# Mutational analysis of a nanobody against a Pseudomonas DUF6555 protein

The target is a DUF6555 family protein from Pseudomonas sp. HR96, or possibly one domain of it: MSKKLYIISYHLHGQPKQFPIHTDQPLTESEAWHWAACDVGVARIPKSTRDKFEKMTKQTAGRFGITDVGYQVR

The starting binder is a nanobody (VHH): QVQLVESGGGLVQPRGSLRLSCAASGFVSSIAFISWYRQAPGKEREMVSTIFLRSGATNYSDSVKGRFTISRDNAKNTVYLHMNSLKPEDTAVYYCNAETYEGSPWGQGTQVTVSS

The predicted pose of the binder on its target:
Amino acid sequence: MSKKLYIISYHLHGQPKQFPIHTDQPLTESEAWHWAACDVGVARIPKSTRDKFEKMTKQTAGRFGITDVGYQVR
Amino acid sequence: QVQLVESGGGLVQPRGSLRLSCAASGFVSSIAFISWYRQAPGKEREMVSTIFLRSGATNYSDSVKGRFTISRDNAKNTVYLHMNSLKPEDTAVYYCNAETYEGSPWGQGTQVTVSS
């Protein structure tokens, strides 16, 4: 199964940021918020592709200054 | 493209220490984060530690938390895994992996063996 490249974008305290993630499953909105939180350093990084983890909510991420999360498949 | 080369593995006694290196070359500015994984014979490859290069944020698996430290040297494009209080169950091939705009390449691996 080939992995797809997603570019995750977000704002941190109003400043735009982006970074790549490769995954073999379609990325969901909740996952994109969680990955943005990982890039900022406030959320747990998954241990494996099979890792079940509690995703950071949009509300909680917002308290750390994370807004405008988006993702685009390439 | 990004290439990764691990080094620093070897034979060590229990409670000993070892430092692994993951040297990155090529288009290193494309790397978002670097992770160490390990794989013991007959087991699935598992994450050990990750460092996000933008923030310096780190994470550790529960089995190594408090014993291992991941760090980076941006001038040398190298990530380190400092392993302390080693146990026989830490015996595995250790791999580094980089998440980049072009892919998620793996290094070749370095063997760590902790004698019992």

The site combines target strands carrying I7 and K17 to H22, a helical surface including W35, C38 and D39, and a loop from G41 to K47. Initially, the binder's CDR1 and CDR3 lie mainly against the strands, while CDR2 and nearby framework residues cover the helix and loop. Residues are numbered sequentially along each chain, without an antibody numbering scheme. All structures and changes in binding come from computation rather than experiment. Each candidate derives from, and is compared with, the current lead, the best design up to that point.

## Y101V

For the Y101V variant, binding to the target probably deteriorates. In CDR3, binder Y101 rests against target I7, F19 and P20, and with valine no reliable binding arrangement emerges. The short side chain may be unable to span this nonpolar surface. The starting design remains the current lead.

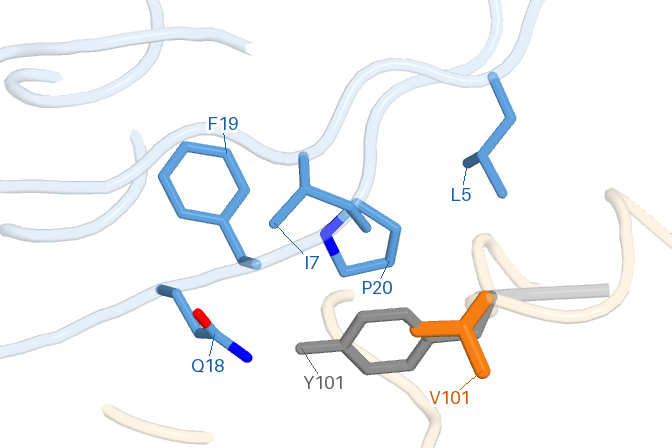
Y101V beside target I7, F19 and P20, with the old side chain gray, the new one orange and target residues blue. In every panel, a dashed line is a polar contact in that particular model; the text follows the consensus of the predictions, so the two can differ.

## E99S

The E99S mutation is predicted to boost affinity. The CDR3 glutamate contacts target I21 and H22, hydrogen bonding to the histidine's side chain and backbone. Serine instead bonds to the backbone of target P20, while binder F52 gains contact with target F19 and binder R54 stops packing against target K17. A smaller polar residue may let the loop settle closer to the strand. This candidate becomes the current lead.

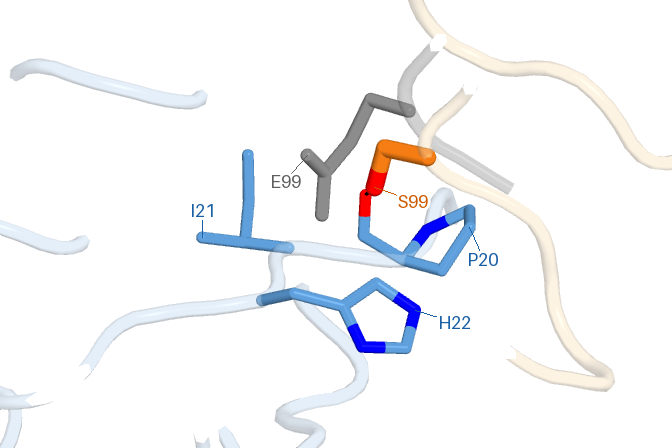
E99S with target P20, I21 and H22.

## F52Y

F52Y greatly weakens modelled binding. Binder F52, in CDR2, sits among target F19, W35, C38, D39 and I45, whereas the tyrosine variant cannot be placed with confidence. The added hydroxyl plausibly lacks room or a bonding partner in this largely hydrophobic pocket. Phenylalanine stays.

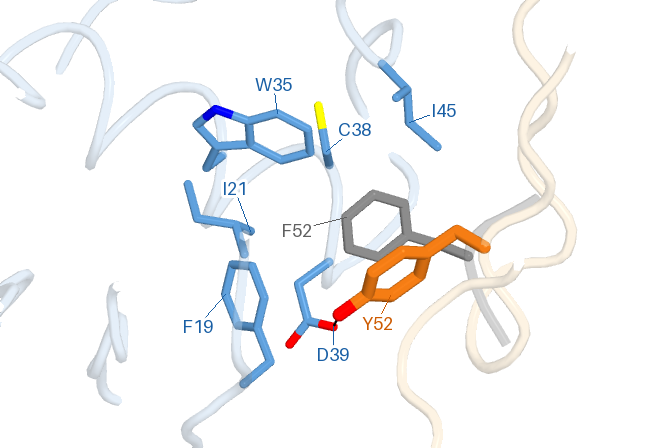
F52Y among target F19, I21, W35, C38, D39 and I45.

## Y101L

With Y101L, expected affinity worsens. In the current lead, the tyrosine covers target I7, F19 and P20 and hydrogen bonds to the Q18 backbone. Leucine retains only the P20 contact, suggesting that hydrophobicity cannot replace tyrosine's reach and hydrogen bonding. The mutation is dropped.

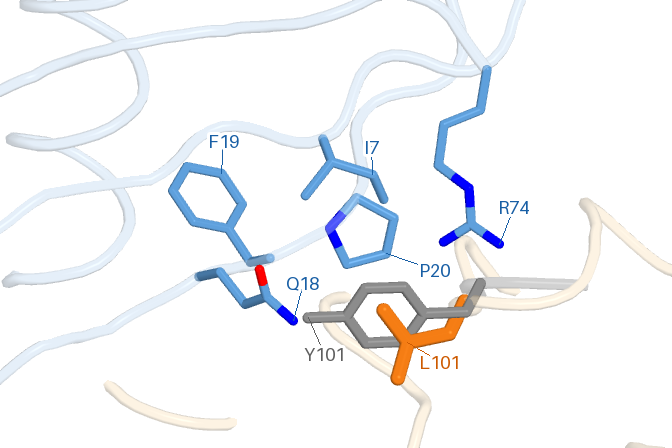
Y101L with target I7, Q18, F19 and P20.

## G103H

Binding of the G103H variant probably declines. Glycine and histidine at this CDR3 position both make a backbone hydrogen bond to target H22. Elsewhere, binder S55 gains a bond to the backbone of target D39, and binder R54 loses its packing against that aspartate. These changes do not clearly explain the result, and glycine is retained.

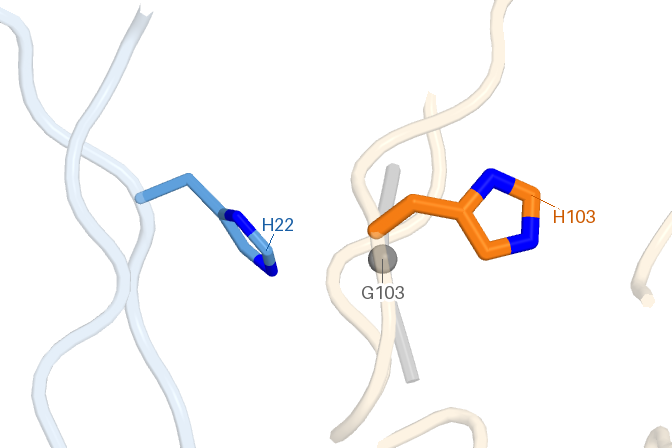
G103H beside target H22.

## T100G

The T100G mutation is predicted to compromise affinity severely. Binder T100, in CDR3, hydrogen bonds through its backbone to target H22. Glycine could in principle do likewise, yet the variant yields no dependable complex, perhaps because added flexibility disorders the loop. The current lead is unchanged.

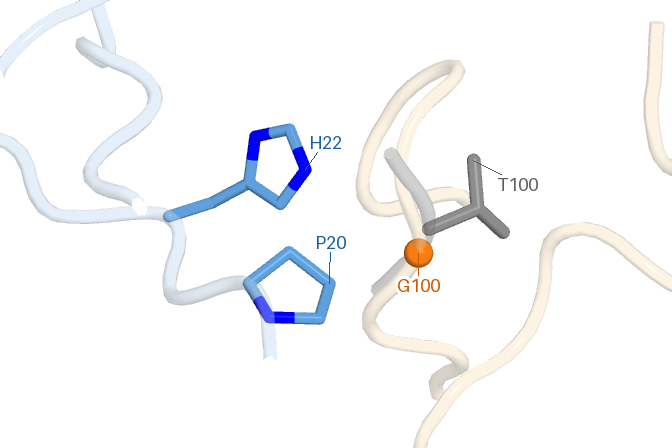
T100G with target P20 and H22.

## F33P

F33P improves computed binding. Proline preserves this CDR1 position's contact with target I21, which binder F52 now also reaches. Hydrogen bonds from binder S99 to target P20 and from binder T100 to target H22 are lost. Proline may stiffen CDR1 or leave more room for F52, outweighing those losses. F33P joins E99S in the current lead.

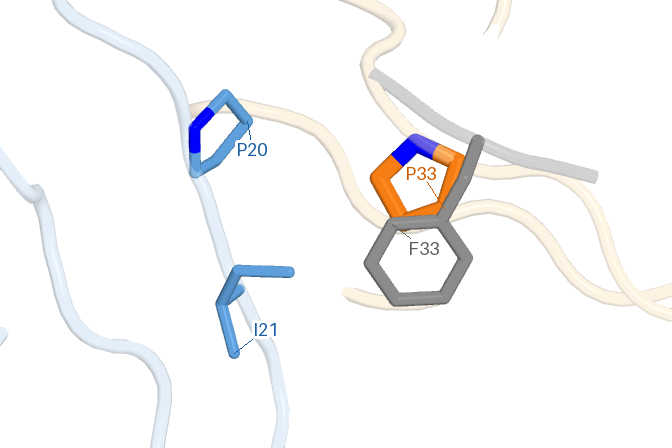
F33P beside target P20 and I21.

## A57I and S99V

With A57I and S99V together, predicted affinity falls sharply. Binder A57, in CDR2, touches target I45, and S99 at this stage bonds to the backbone of target H22. The double mutant has no credible placement. Either branched side chain might crowd the interface, and valine also removes a hydroxyl, but the effects cannot be separated. Neither is kept.

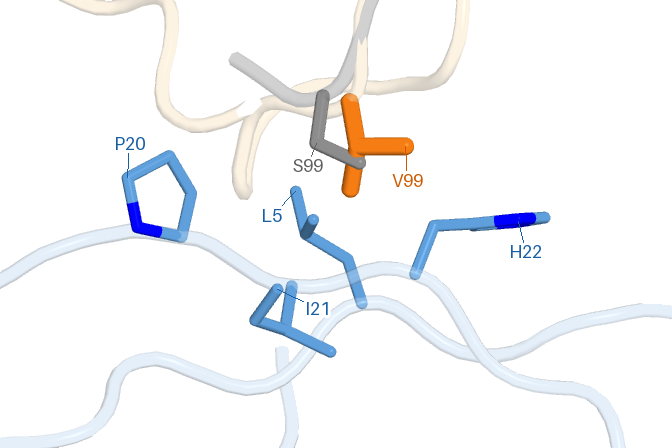
S99V, superimposed on the current lead's pose, with target P20, I21 and H22.

## A32S and S55G

For the variant carrying A32S and S55G, binding probably improves. In CDR1, A32 packs against target F19 and P20, whereas serine only grazes these and D39. In CDR2, S55 contacts target V40 and bonds to the C38 backbone, whereas glycine forms a main-chain hydrogen bond with the D39 backbone.

Binder R54 also gains a hydrogen bond to target Y10 and packing against K17, and binder A57 reaches target G41. Glycine may permit a better-fitting CDR2 turn, although neither mutation is tested alone. Both enter the current lead.

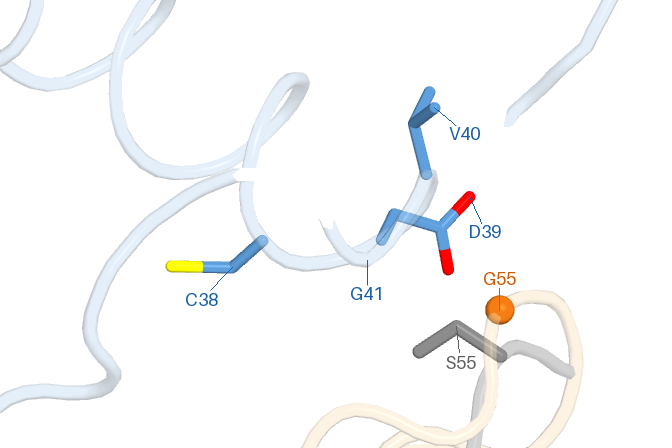
S55G with target C38, D39, V40 and G41.

## A57L

The A57L mutation is expected to reduce affinity. Alanine contacts target G41 and I45, and leucine extends this to C38, A43 and R44. However, binder N59 loses its hydrogen bond to the backbone of target P46, so the extra bulk may disturb the fit along the loop. Alanine is kept.

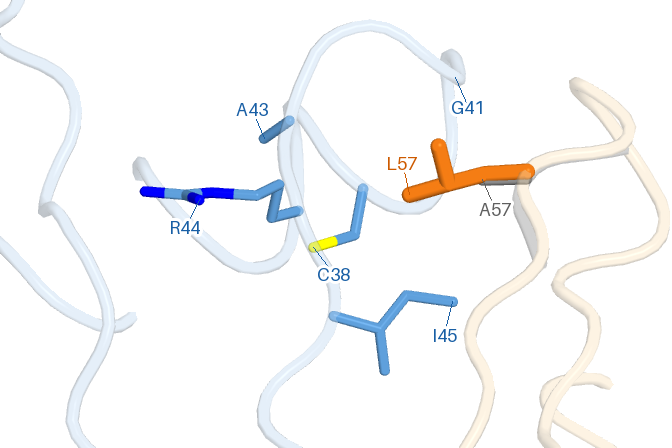
A57L among target C38, G41, A43, R44 and I45.

## G103D

G103D weakens predicted binding. The backbone bond to target H22 survives, but binder T100 loses its own bond to H22, and binder M47 and A57 lose contact with target K47 and G41, respectively. Since histidine also fares worse here, the loop may need glycine's small size or conformational freedom. The candidate is set aside.

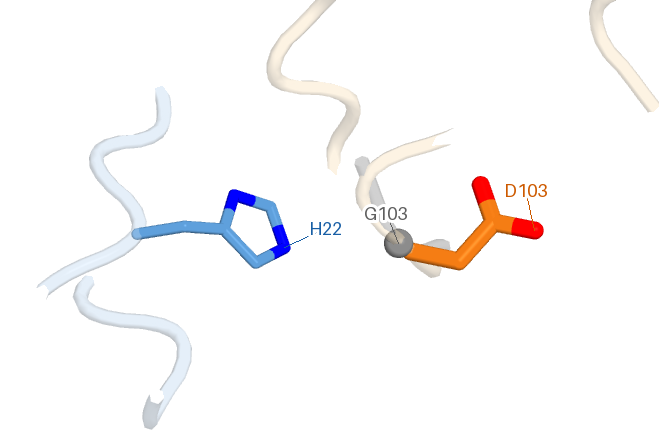
G103D beside target H22.

## F52Y in a new background

When F52Y is applied to the updated lead, computed affinity is again much worse. The phenylalanine now contacts target I21 as well as its earlier partners, and tyrosine still gives no trustworthy arrangement. The intervening mutations apparently leave the pocket intolerant of a hydroxyl, and F52 remains.

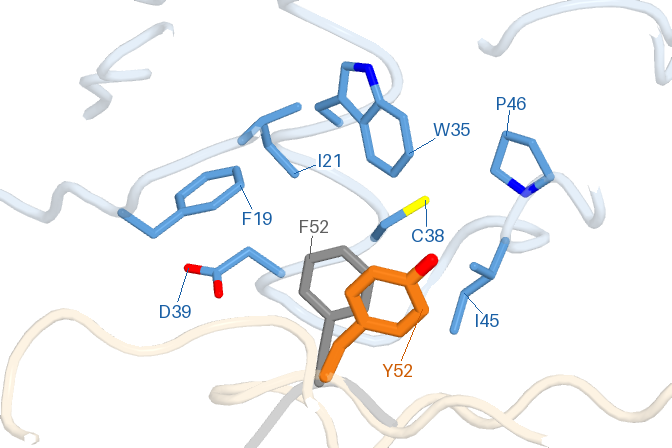
F52Y, superimposed on the current lead's pose, among target F19, I21, W35, C38, D39 and I45.

## F52K and T100F

With F52K and T100F combined, binding probably deteriorates greatly. The mutations alter both the ring in the hydrophobic pocket and a residue whose backbone bonds to target H22, and no convincing complex results. Burying a lysine charge is a likely cost, although the bulk of F100 could also contribute. Both are discarded.

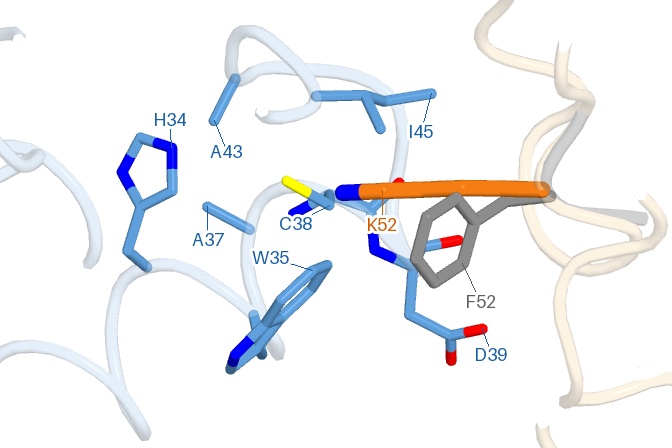
F52K, superimposed on the current lead's pose, with target W35, C38, D39 and I45.

## Y101L and S104I

The Y101L and S104I mutations compromise modelled affinity. Binder Y101 now lies across target I7, Q18, F19 and P20, hydrogen bonding to Q18 and, through its own backbone, to R74. Leucine keeps only I7. At CDR3 position 104, serine and isoleucine both touch target H22. The bonds from binder S99 and T100 to target P20 and H22, present again in the current lead, disappear. Given its earlier result, Y101L may account for the decline, leaving the effect of S104I unresolved. Neither is adopted.

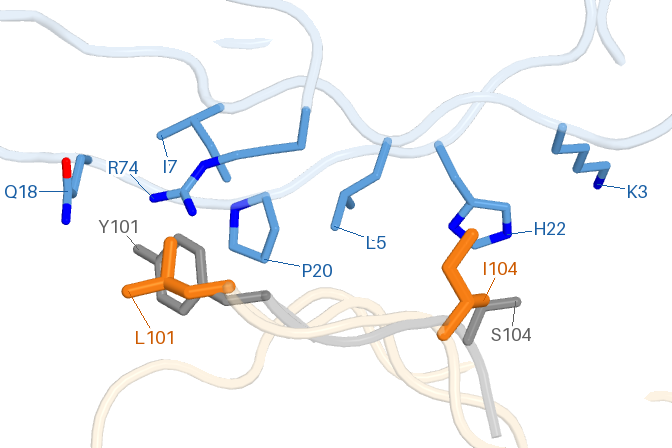
Y101L and S104I with target I7, Q18, P20, H22 and R74.

## S32N and S104F

Together, S32N and S104F greatly weaken predicted binding. Asparagine replaces serine's glancing contacts with a hydrogen bond to target D39, and phenylalanine adds target K3 to the existing H22 contact. Binder S99 and T100, however, again lose their bonds to target P20 and H22. CDR3 may be displaced, but the same losses accompany the favorable F33P, so they cannot fully explain the drop. The current lead stands.

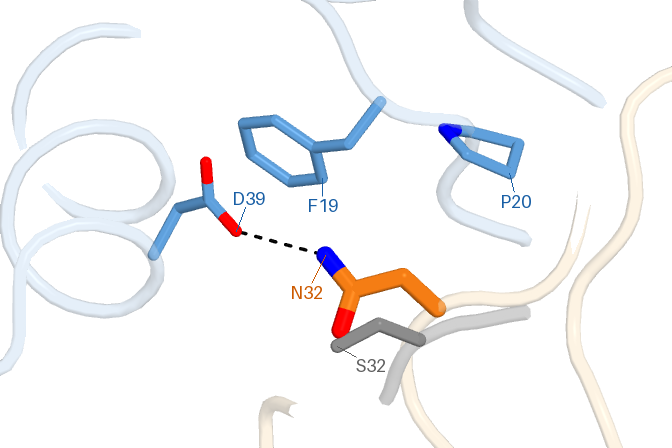
S32N with target F19, P20 and D39.

## G55R and N59R

For G55R paired with N59R, expected affinity is far lower. R55 touches target V40 but lacks glycine's bond to the D39 backbone. In CDR2, N59 bonds to the backbone of target I45 and P46. Arginine keeps the I45 interactions and adds packing against K47, but loses the P46 bond and brings positive charge near target R44 and K47. Binder A57 also parts from target G41. Repulsion and a strained turn may both contribute, and the pair is rejected.

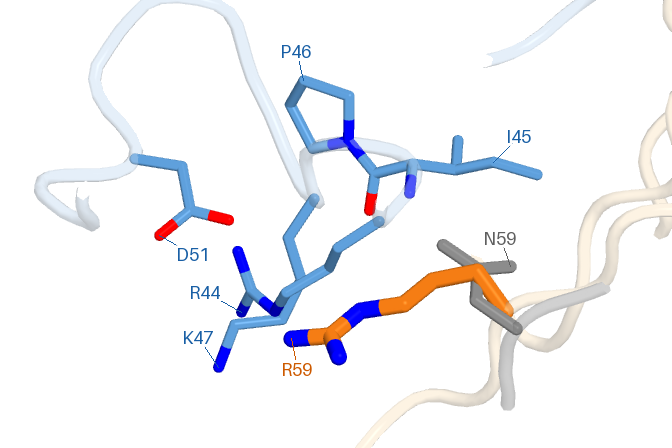
N59R with target R44, I45, P46 and K47.

## The resulting design

The best design overall carries A32S, F33P, S55G and E99S. Its interface is modelled with confidence, and it is predicted to bind far better than the starting nanobody.

Its sequence is: QVQLVESGGGLVQPRGSLRLSCAASGFVSSISPISWYRQAPGKEREMVSTIFLRGGATNYSDSVKGRFTISRDNAKNTVYLHMNSLKPEDTAVYYCNASTYEGSPWGQGTQVTVSS

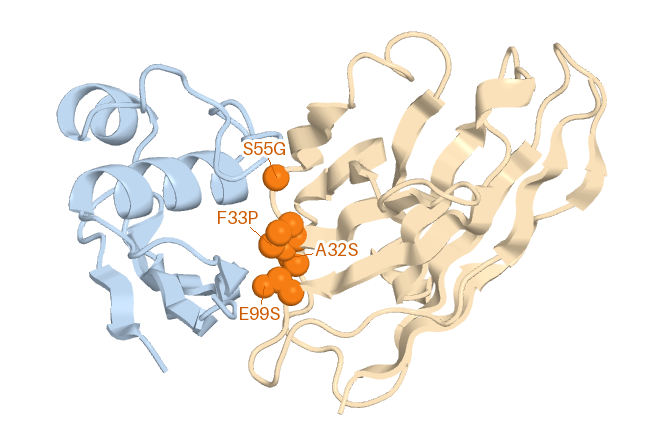
The final complex, with the target pale blue, the binder pale orange and side chains that differ from the start as orange spheres.

## What the target asks of a binder

The predictions favor an interface built on two binder aromatics: phenylalanine at 52, in the pocket lined by target F19, I21, W35 and I45, and tyrosine at 101, across target I7 and Q18 to P20. Polar contacts surround them, including N59 against the target loop's backbone and salt bridges from binder R54 and D62 to target D39 and K47, although neither bridge is tested by mutation.

Nearby, the predictions prefer compact residues: proline at 33, alanine at 57, serine at 99, glycine at 103 and, as a pair, serine at 32 with glycine at 55. They also favor keeping threonine at 100. They argue against a hydroxyl at 52, aliphatic replacements at 101 and extra bulk at 57 or 103. Less certainly, because the evidence comes from double mutants, they disfavor larger residues at 32, 55 and 104, and positive charge in the pocket or beside target R44 and K47.